Scientist: The surface this binder covers on acetyl-coenzyme A synthetase is a short helix and the loops on either side of it, where charged side chains mix with hydrophobic ones. The binder is a 90-residue minibinder.

The target sequence is: MESALVSHQAVAEAAVIGKPEPMKGNIIKAFVILRVGFSPSEKLKSDLIYHVRMTLGPIAMPSEIEFVDKLPKTRSGKIMRRVLKAKEMGIDPGDVSTLEE

The starting binder is: SAREYLLNRFDELAEASAEIFKESASKKDYKRFLKIAKKAAKLVKKNYKALLQIVLQLEDIVEFHQKDPDTEEDFKEQLKVLNSTLKKYQ

Folding the sequences together gives this model.
Amino acid sequence: MESALVSHQAVAEAAVIGKPEPMKGNIIKAFVILRVGFSPSEKLKSDLIYHVRMTLGPIAMPSEIEFVDKLPKTRSGKIMRRVLKAKEMGIDPGDVSTLEE
Amino acid sequence: SAREYLLNRFDELAEASAEIFKESASKKDYKRFLKIAKKAAKLVKKNYKALLQIVLQLEDIVEFHQKDPDTEEDFKEQLKVLNSTLKKYQ
């Protein structure tokens, strides 16, 4: 799903997590950094969802998209999804001393 | 129950993480992971907050391995984060 999002011309970076949801159990949330020249909008969210659906098929769609300026990364540049997951769960992310920003 | 699900998930992730360290980390870091995992297994049975954090930390290990080449620095950082959680909740 992340690769499908990044293949869209508006997307610079993407991270995808599973998060708990009371009615559905688990849902998929995508965090997207837009390329320069693109602005956040509900239309762009719909376009991104459609793009993922056309790339991966009708079952593989994020339930939520949030546009963000930065993603939490390690010093080696790997996305620290546990920080995103903890934030969405409302829990302490633990030791973040290895977080680059 | 949620606790029972997370305990089972901890076991699966700890086993997968041990294989990753065995295959890709130094022998020193693999032995360190095994010591930390043994302590973590005892802690997560007693402390639900520790269970939540350690499951997230072990998921990072597996996801990093699946998506990117492993580095020695990553293994050392992962061990540091796990050990910090053990110290916090012991």

How do the two fit together?

Colleague: All structures and effects here come from comparing computed models of the interface, not from measurement. The binder's third helix lies against the target's Arg81, Arg82, Lys85, Ala86 and Met89. The following loop and the start of the fourth helix meet target Lys78, and that helix continues past target Thr98, Ser97, Asp95 and Asp92. Each mutant is built from and compared with the running best, initially the starting binder.

Scientist: What happens with L56H/E73R?

Colleague: The pair is predicted to be severely damaging. Binder Leu56, in the third helix, rests against target Lys85, Ala86 and Met89, while binder Glu73, in the fourth, forms a salt bridge with target Arg75. The mutant has no reliable placement on the target. A polar ring in a hydrophobic patch could be responsible, as could a positive charge facing arginine.

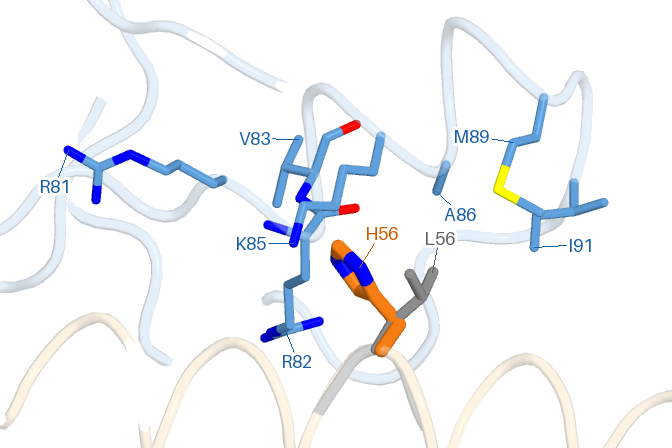
L56H near target Lys85, Ala86 and Met89, with the old side chain gray, the new one orange and target residues blue. These views use one predicted model apiece and draw its polar contacts as dashes; the discussion ignores those that don't recur across predictions.

Scientist: And D60E, a turn further along the third helix?

Colleague: This edit is predicted to be highly advantageous, and it joins the running best. Binder Glu60 keeps aspartate's packing and salt bridge with target Arg82, though not the hydrogen bond to its backbone. Binder Leu56 gains contact with target Arg82 and Ile91, while some contacts lapse, including binder Glu63's salt bridge to target Lys85. The extra methylene may let the helix settle better while keeping the charges paired.

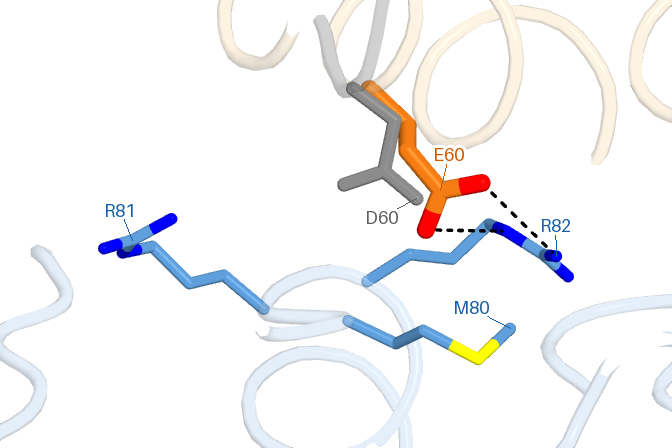
D60E beside target Met80, Arg81 and Arg82.

Scientist: What does F64P do?

Colleague: It is predicted to be very damaging. Binder Phe64, late in the third helix, lies against target Thr74 and Lys78, and with proline no dependable complex emerges. Proline removes the aromatic surface and lacks the backbone NH that a helix uses for hydrogen bonding, so both packing and local shape may suffer.

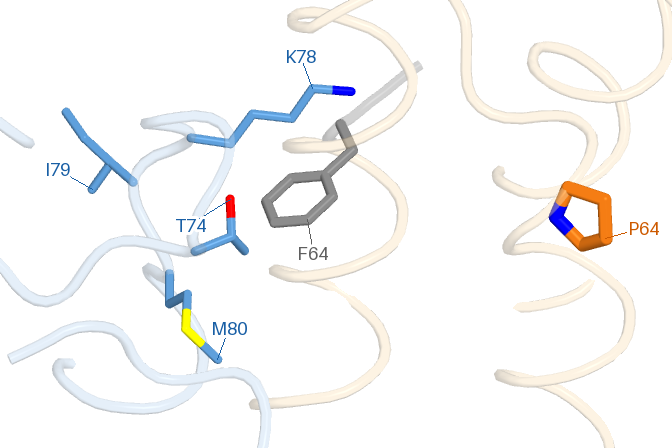
F64P with target Thr74, Lys78 and Met80.

Scientist: How about L56M/D74Q?

Colleague: Together they are predicted to be strongly damaging. Binder Leu56 now nestles among target Arg82, Lys85, Ala86 and Ile91. Binder Asp74, in the fourth helix, hydrogen-bonds to target Ser76 and forms a salt bridge with target Lys78. The mutant's contacts are too uncertain to read. Methionine stays hydrophobic but is more flexible, and glutamine removes the charge; either could matter.

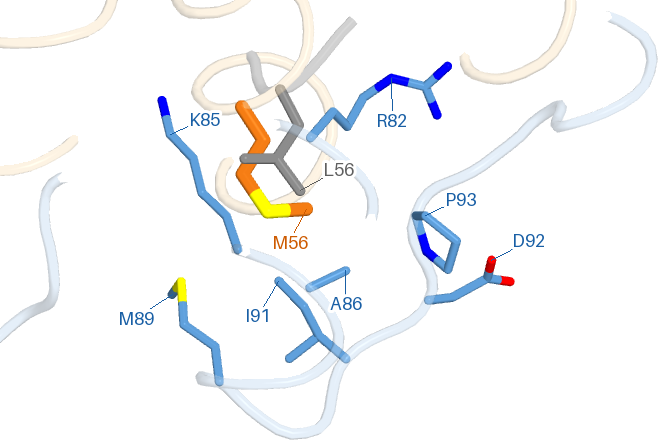
L56M among target Arg82, Lys85, Ala86 and Ile91.

Scientist: What about the aromatic edits F64Y/K67W?

Colleague: These are predicted to be severely damaging. Binder Lys67, at the end of the third helix, pairs with target Glu2 and leans on target Arg81 despite their like charges. Tryptophan trades its charge for bulk, while tyrosine adds a hydroxyl to the ring beside target Thr74 and Lys78. Crowding is plausible, but there is no trustworthy arrangement to inspect.

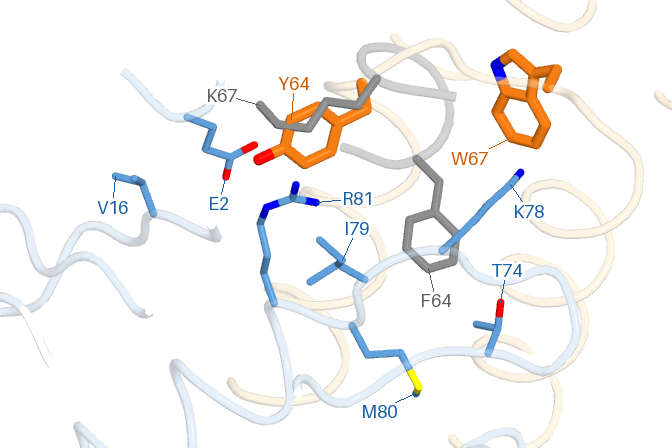
F64Y/K67W near target Glu2, Thr74, Lys78 and Arg81.

Scientist: And F64I/D68Q?

Colleague: That mutant is predicted to be highly damaging. Binder Ile64 still touches target Lys78 but no longer reaches target Thr74. In the binder's loop, Gln68 contacts Lys78 as aspartate does, and binder Glu73 and Glu77 gain packing against target Arg75. A smaller, branched side chain may replace the ring poorly, although the loop's lost negative charge could also contribute.

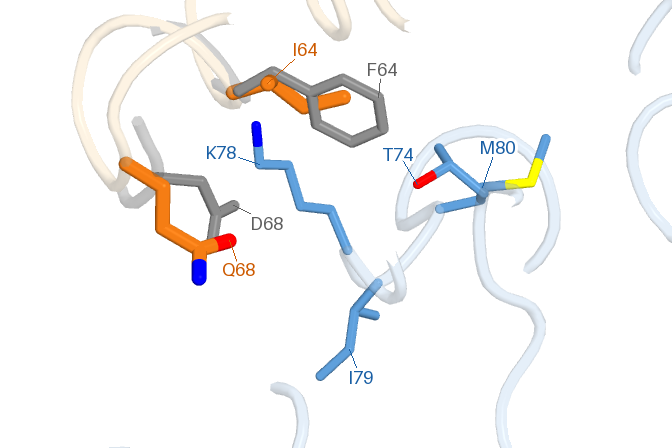
F64I/D68Q beside target Thr74 and Lys78.

Scientist: How does F64D/V81A fare?

Colleague: It is predicted to be very damaging, leaving the binder's position unresolved. Aspartate puts a small charged group where the ring meets target Thr74 and Lys78. Alanine shortens binder Val81, which sits against target Asp95 from the fourth helix. Both remove nonpolar surface, and their effects cannot be separated here.

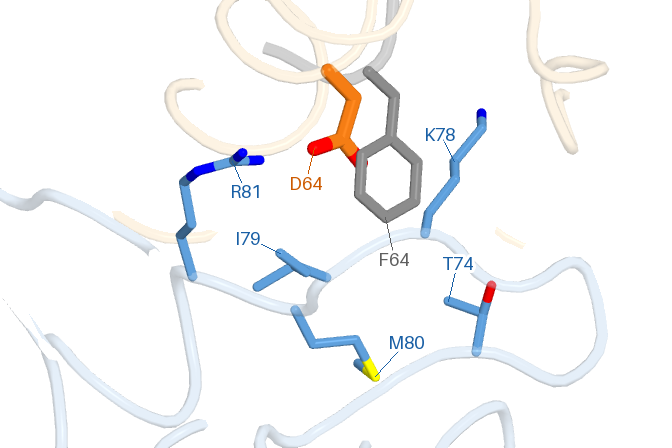
F64D with target Thr74, Lys78 and Met80.

Scientist: What comes of E73Q/E77D, both in the fourth helix?

Colleague: The combination is predicted to be advantageous, and both edits are carried forward alongside D60E. Binder Glu73 only grazes target Arg75 by this stage, and Gln73 has no lasting partner. Binder Asp77 lies against target Thr98, just as glutamate does. The contacts don't explain the gain or show which edit supplies it.

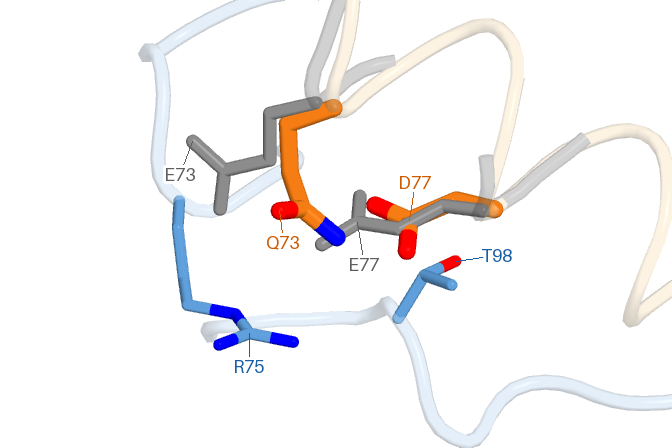
E73Q/E77D near target Arg75 and Thr98.

Scientist: And E60D/D74P?

Colleague: This pair is predicted to be severely damaging, and no convincing complex forms in the model. E60D undoes the favorable lengthening of the acid facing target Arg82. D74P removes the carboxylate paired with target Lys78 and puts proline into the fourth helix. The reversal probably costs something, given the earlier comparison, but proline's share is unknown.

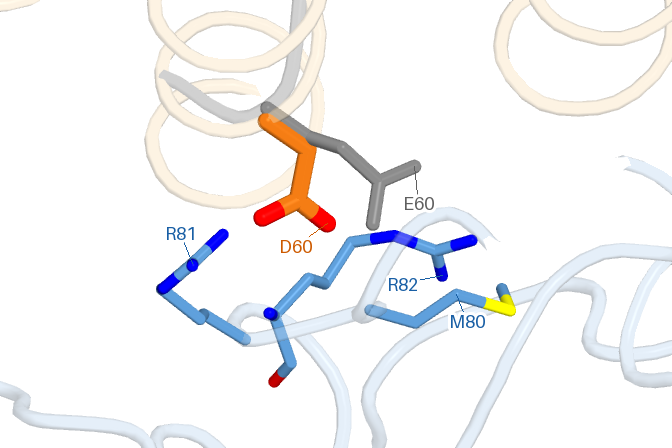
E60D beside target Met80, Arg81 and Arg82.

Scientist: What does L6Y do, over in the first helix?

Colleague: It is predicted to be damaging, so the running best stays as it is. Binder Leu6 has no persistent contact with the target, whereas Tyr6 brushes target Pro20 and Met89. Binder Leu56 also gains Met89, but target Lys78 loses its hydrogen bond with binder Pro69's backbone and its packing with binder Asp74. Those losses may outweigh the light new contacts.

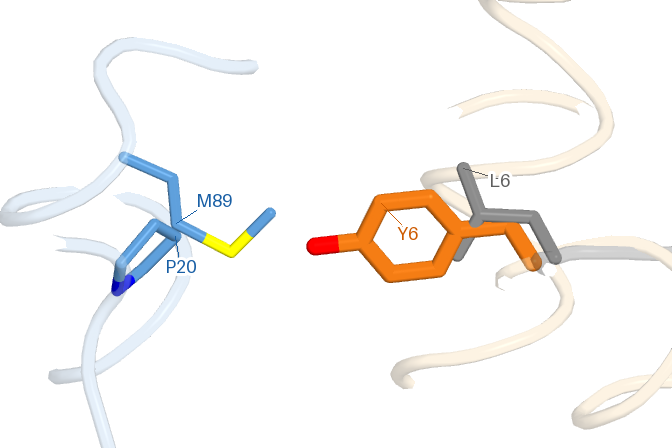
L6Y with target Pro20 and Met89.

Scientist: How about K67R/V81K?

Colleague: The two are predicted to be strongly damaging, with no settled binding geometry. Arginine keeps the positive charge that pairs with target Glu2, but brings a larger charged group near target Arg81. Lysine replaces the compact valine against target Asp95, and any attraction to that acid evidently fails to rescue the mutant. Neither edit can be singled out.

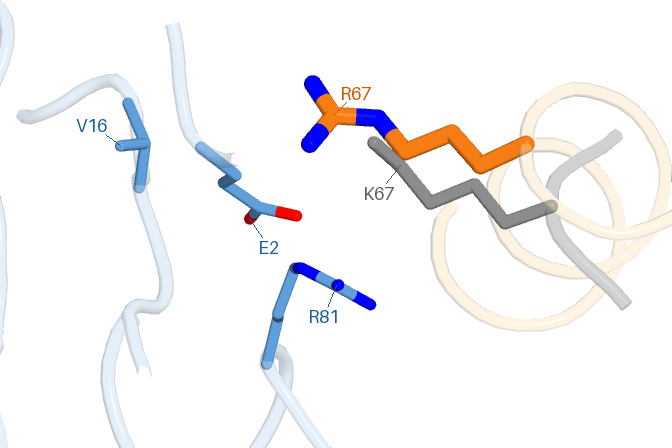
K67R near target Glu2, Val16 and Arg81.

Scientist: And Q57Y/K67W?

Colleague: This mutant is also predicted to be very damaging. Binder Gln57, in the third helix, lies against target Arg82, and binder Lys67 sits by target Glu2 and Arg81. With large rings replacing both flexible polar side chains, the binder cannot be placed reliably. Tryptophan is suspect after appearing in two poor mutants, but each includes another edit.

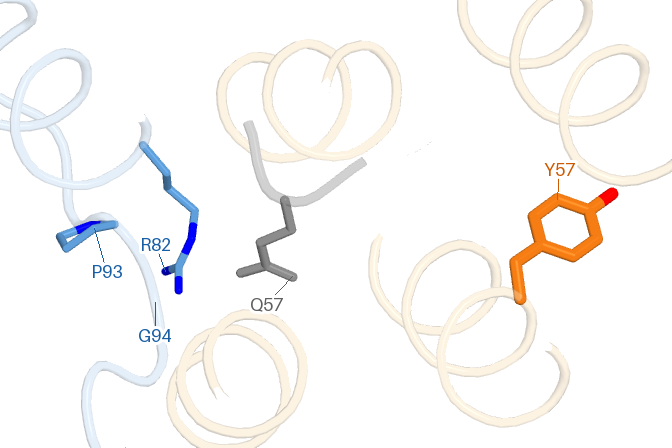
Q57Y beside target Arg82, Pro93 and Gly94.

Scientist: What about F64H by itself?

Colleague: Histidine here is predicted to be highly damaging. The packing against target Thr74 and Lys78 gives way to an uncertain interface. Histidine is aromatic but smaller and more polar, which suggests that the site prefers a broad nonpolar face against threonine and the hydrocarbon stem of lysine.

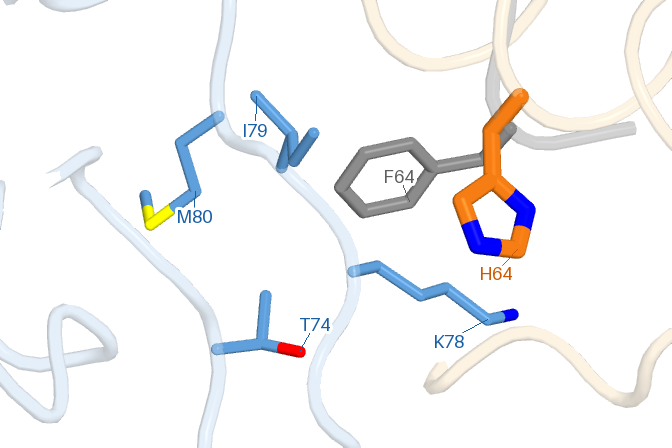
F64H with target Thr74, Lys78 and Met80.

Scientist: And D74N alone?

Colleague: It is predicted to be severely damaging. Binder Asp74 both touches target Lys78 and pairs with its charge, while the asparagine mutant finds no clear position. Since asparagine is nearly the same size but neutral, the negative charge is probably what matters. That also fits the mutants carrying glutamine or proline here.

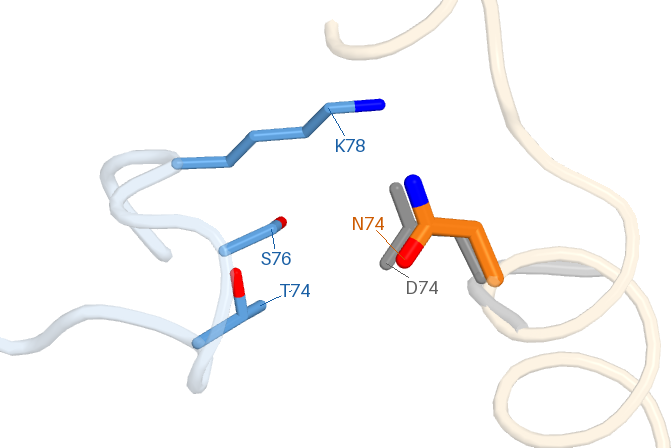
D74N near target Thr74, Ser76 and Lys78.

Scientist: What happens with Q57I/F64D?

Colleague: Those edits are predicted to be strongly damaging, and the new contacts cannot be assigned. Isoleucine puts a branched hydrophobe where glutamine meets target Arg82, and aspartate again takes the ring away from target Thr74 and Lys78. Losing phenylalanine is a likely cause, given the single edits there, but Q57I's own effect remains open.

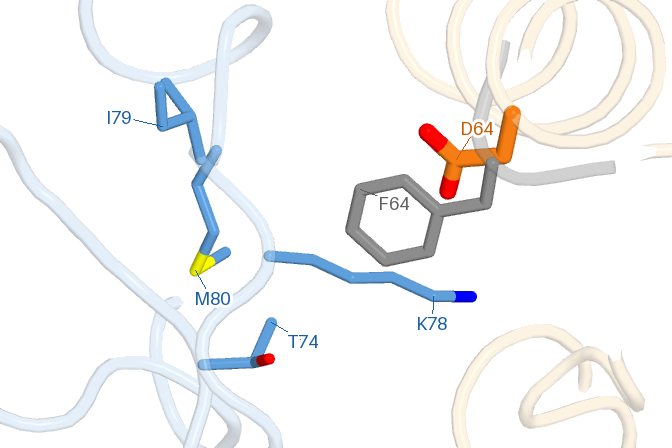
F64D beside target Thr74, Lys78 and Ile79.

Scientist: How does the charge reversal K67D fare?

Colleague: The reversal is predicted to be very damaging. Lysine's salt bridge to target Glu2 and its packing against target Arg81 give way to an ill-defined complex. Although an acid might seem to suit Arg81, it would also sit near Glu2, and that repulsion may dominate.

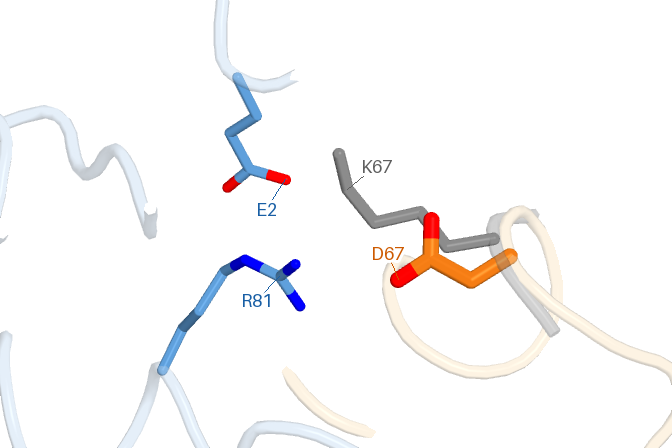
K67D with target Glu2 and Arg81.

Scientist: And L6Y/K67S?

Colleague: This pair is predicted to be advantageous and becomes the running best. Binder Tyr6 again skims target Pro20 and Met89, while binder Ser67 makes no sustained contact. Binder Leu56 picks up target Met89, and binder Glu63 regains its salt bridge to target Lys85. Because L6Y alone is damaging in the same background, the gain points to K67S, at least alongside tyrosine. A small neutral residue may avoid repelling either Arg81 or Glu2 on the target, repaying the lost salt bridge.

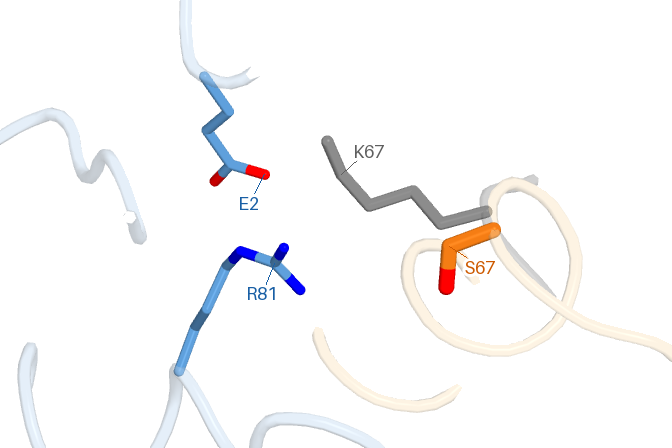
K67S near target Glu2 and Arg81.

Scientist: Which design is best overall?

Colleague: The one carrying L6Y/D60E/K67S/E73Q/E77D, a set predicted to be highly advantageous over the start, with a confidently modelled interface.

Its sequence is: SAREYYLNRFDELAEASAEIFKESASKKDYKRFLKIAKKAAKLVKKNYKALLQIVLQLEEIVEFHQSDPDTEQDFKDQLKVLNSTLKKYQ

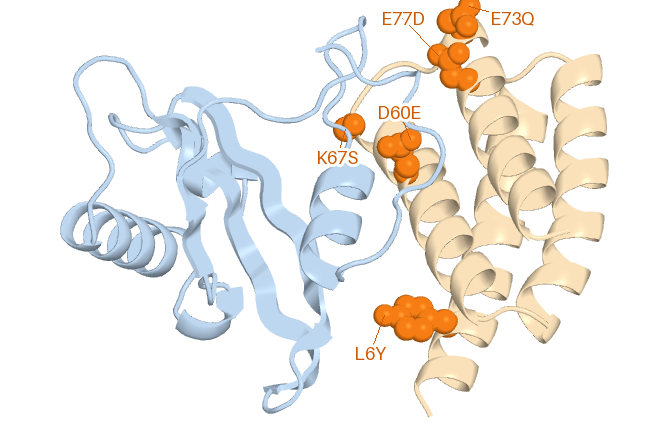
The whole final complex, with the target pale blue, the binder pale orange and side chains that differ from the start as orange spheres.

Scientist: So what does this target want from a binder?

Colleague: The predictions favor acids facing its basic residues, with nonpolar packing beside them. The clearest preferences on the binder are Glu60, rather than the shorter aspartate, for target Arg82; a charged Asp74 for target Lys78; and Phe64's nonpolar ring against target Thr74 and Lys78. Binder Leu56 covers the patch around target Ala86, Met89 and Ile91, although support for keeping it comes only from paired edits. Binder Glu59 and Glu63 pair with target Lys85, and binder Lys88 with target Asp92, but no edit tests them.

At binder position 67, the predictions favor a small neutral serine, seen together with Tyr6. They also favor Gln73 and Asp77 as a pair. They argue against an acid at 67 and, less certainly, bulky residues there, against neutralizing Asp74, and against proline or smaller, more polar side chains in place of Phe64.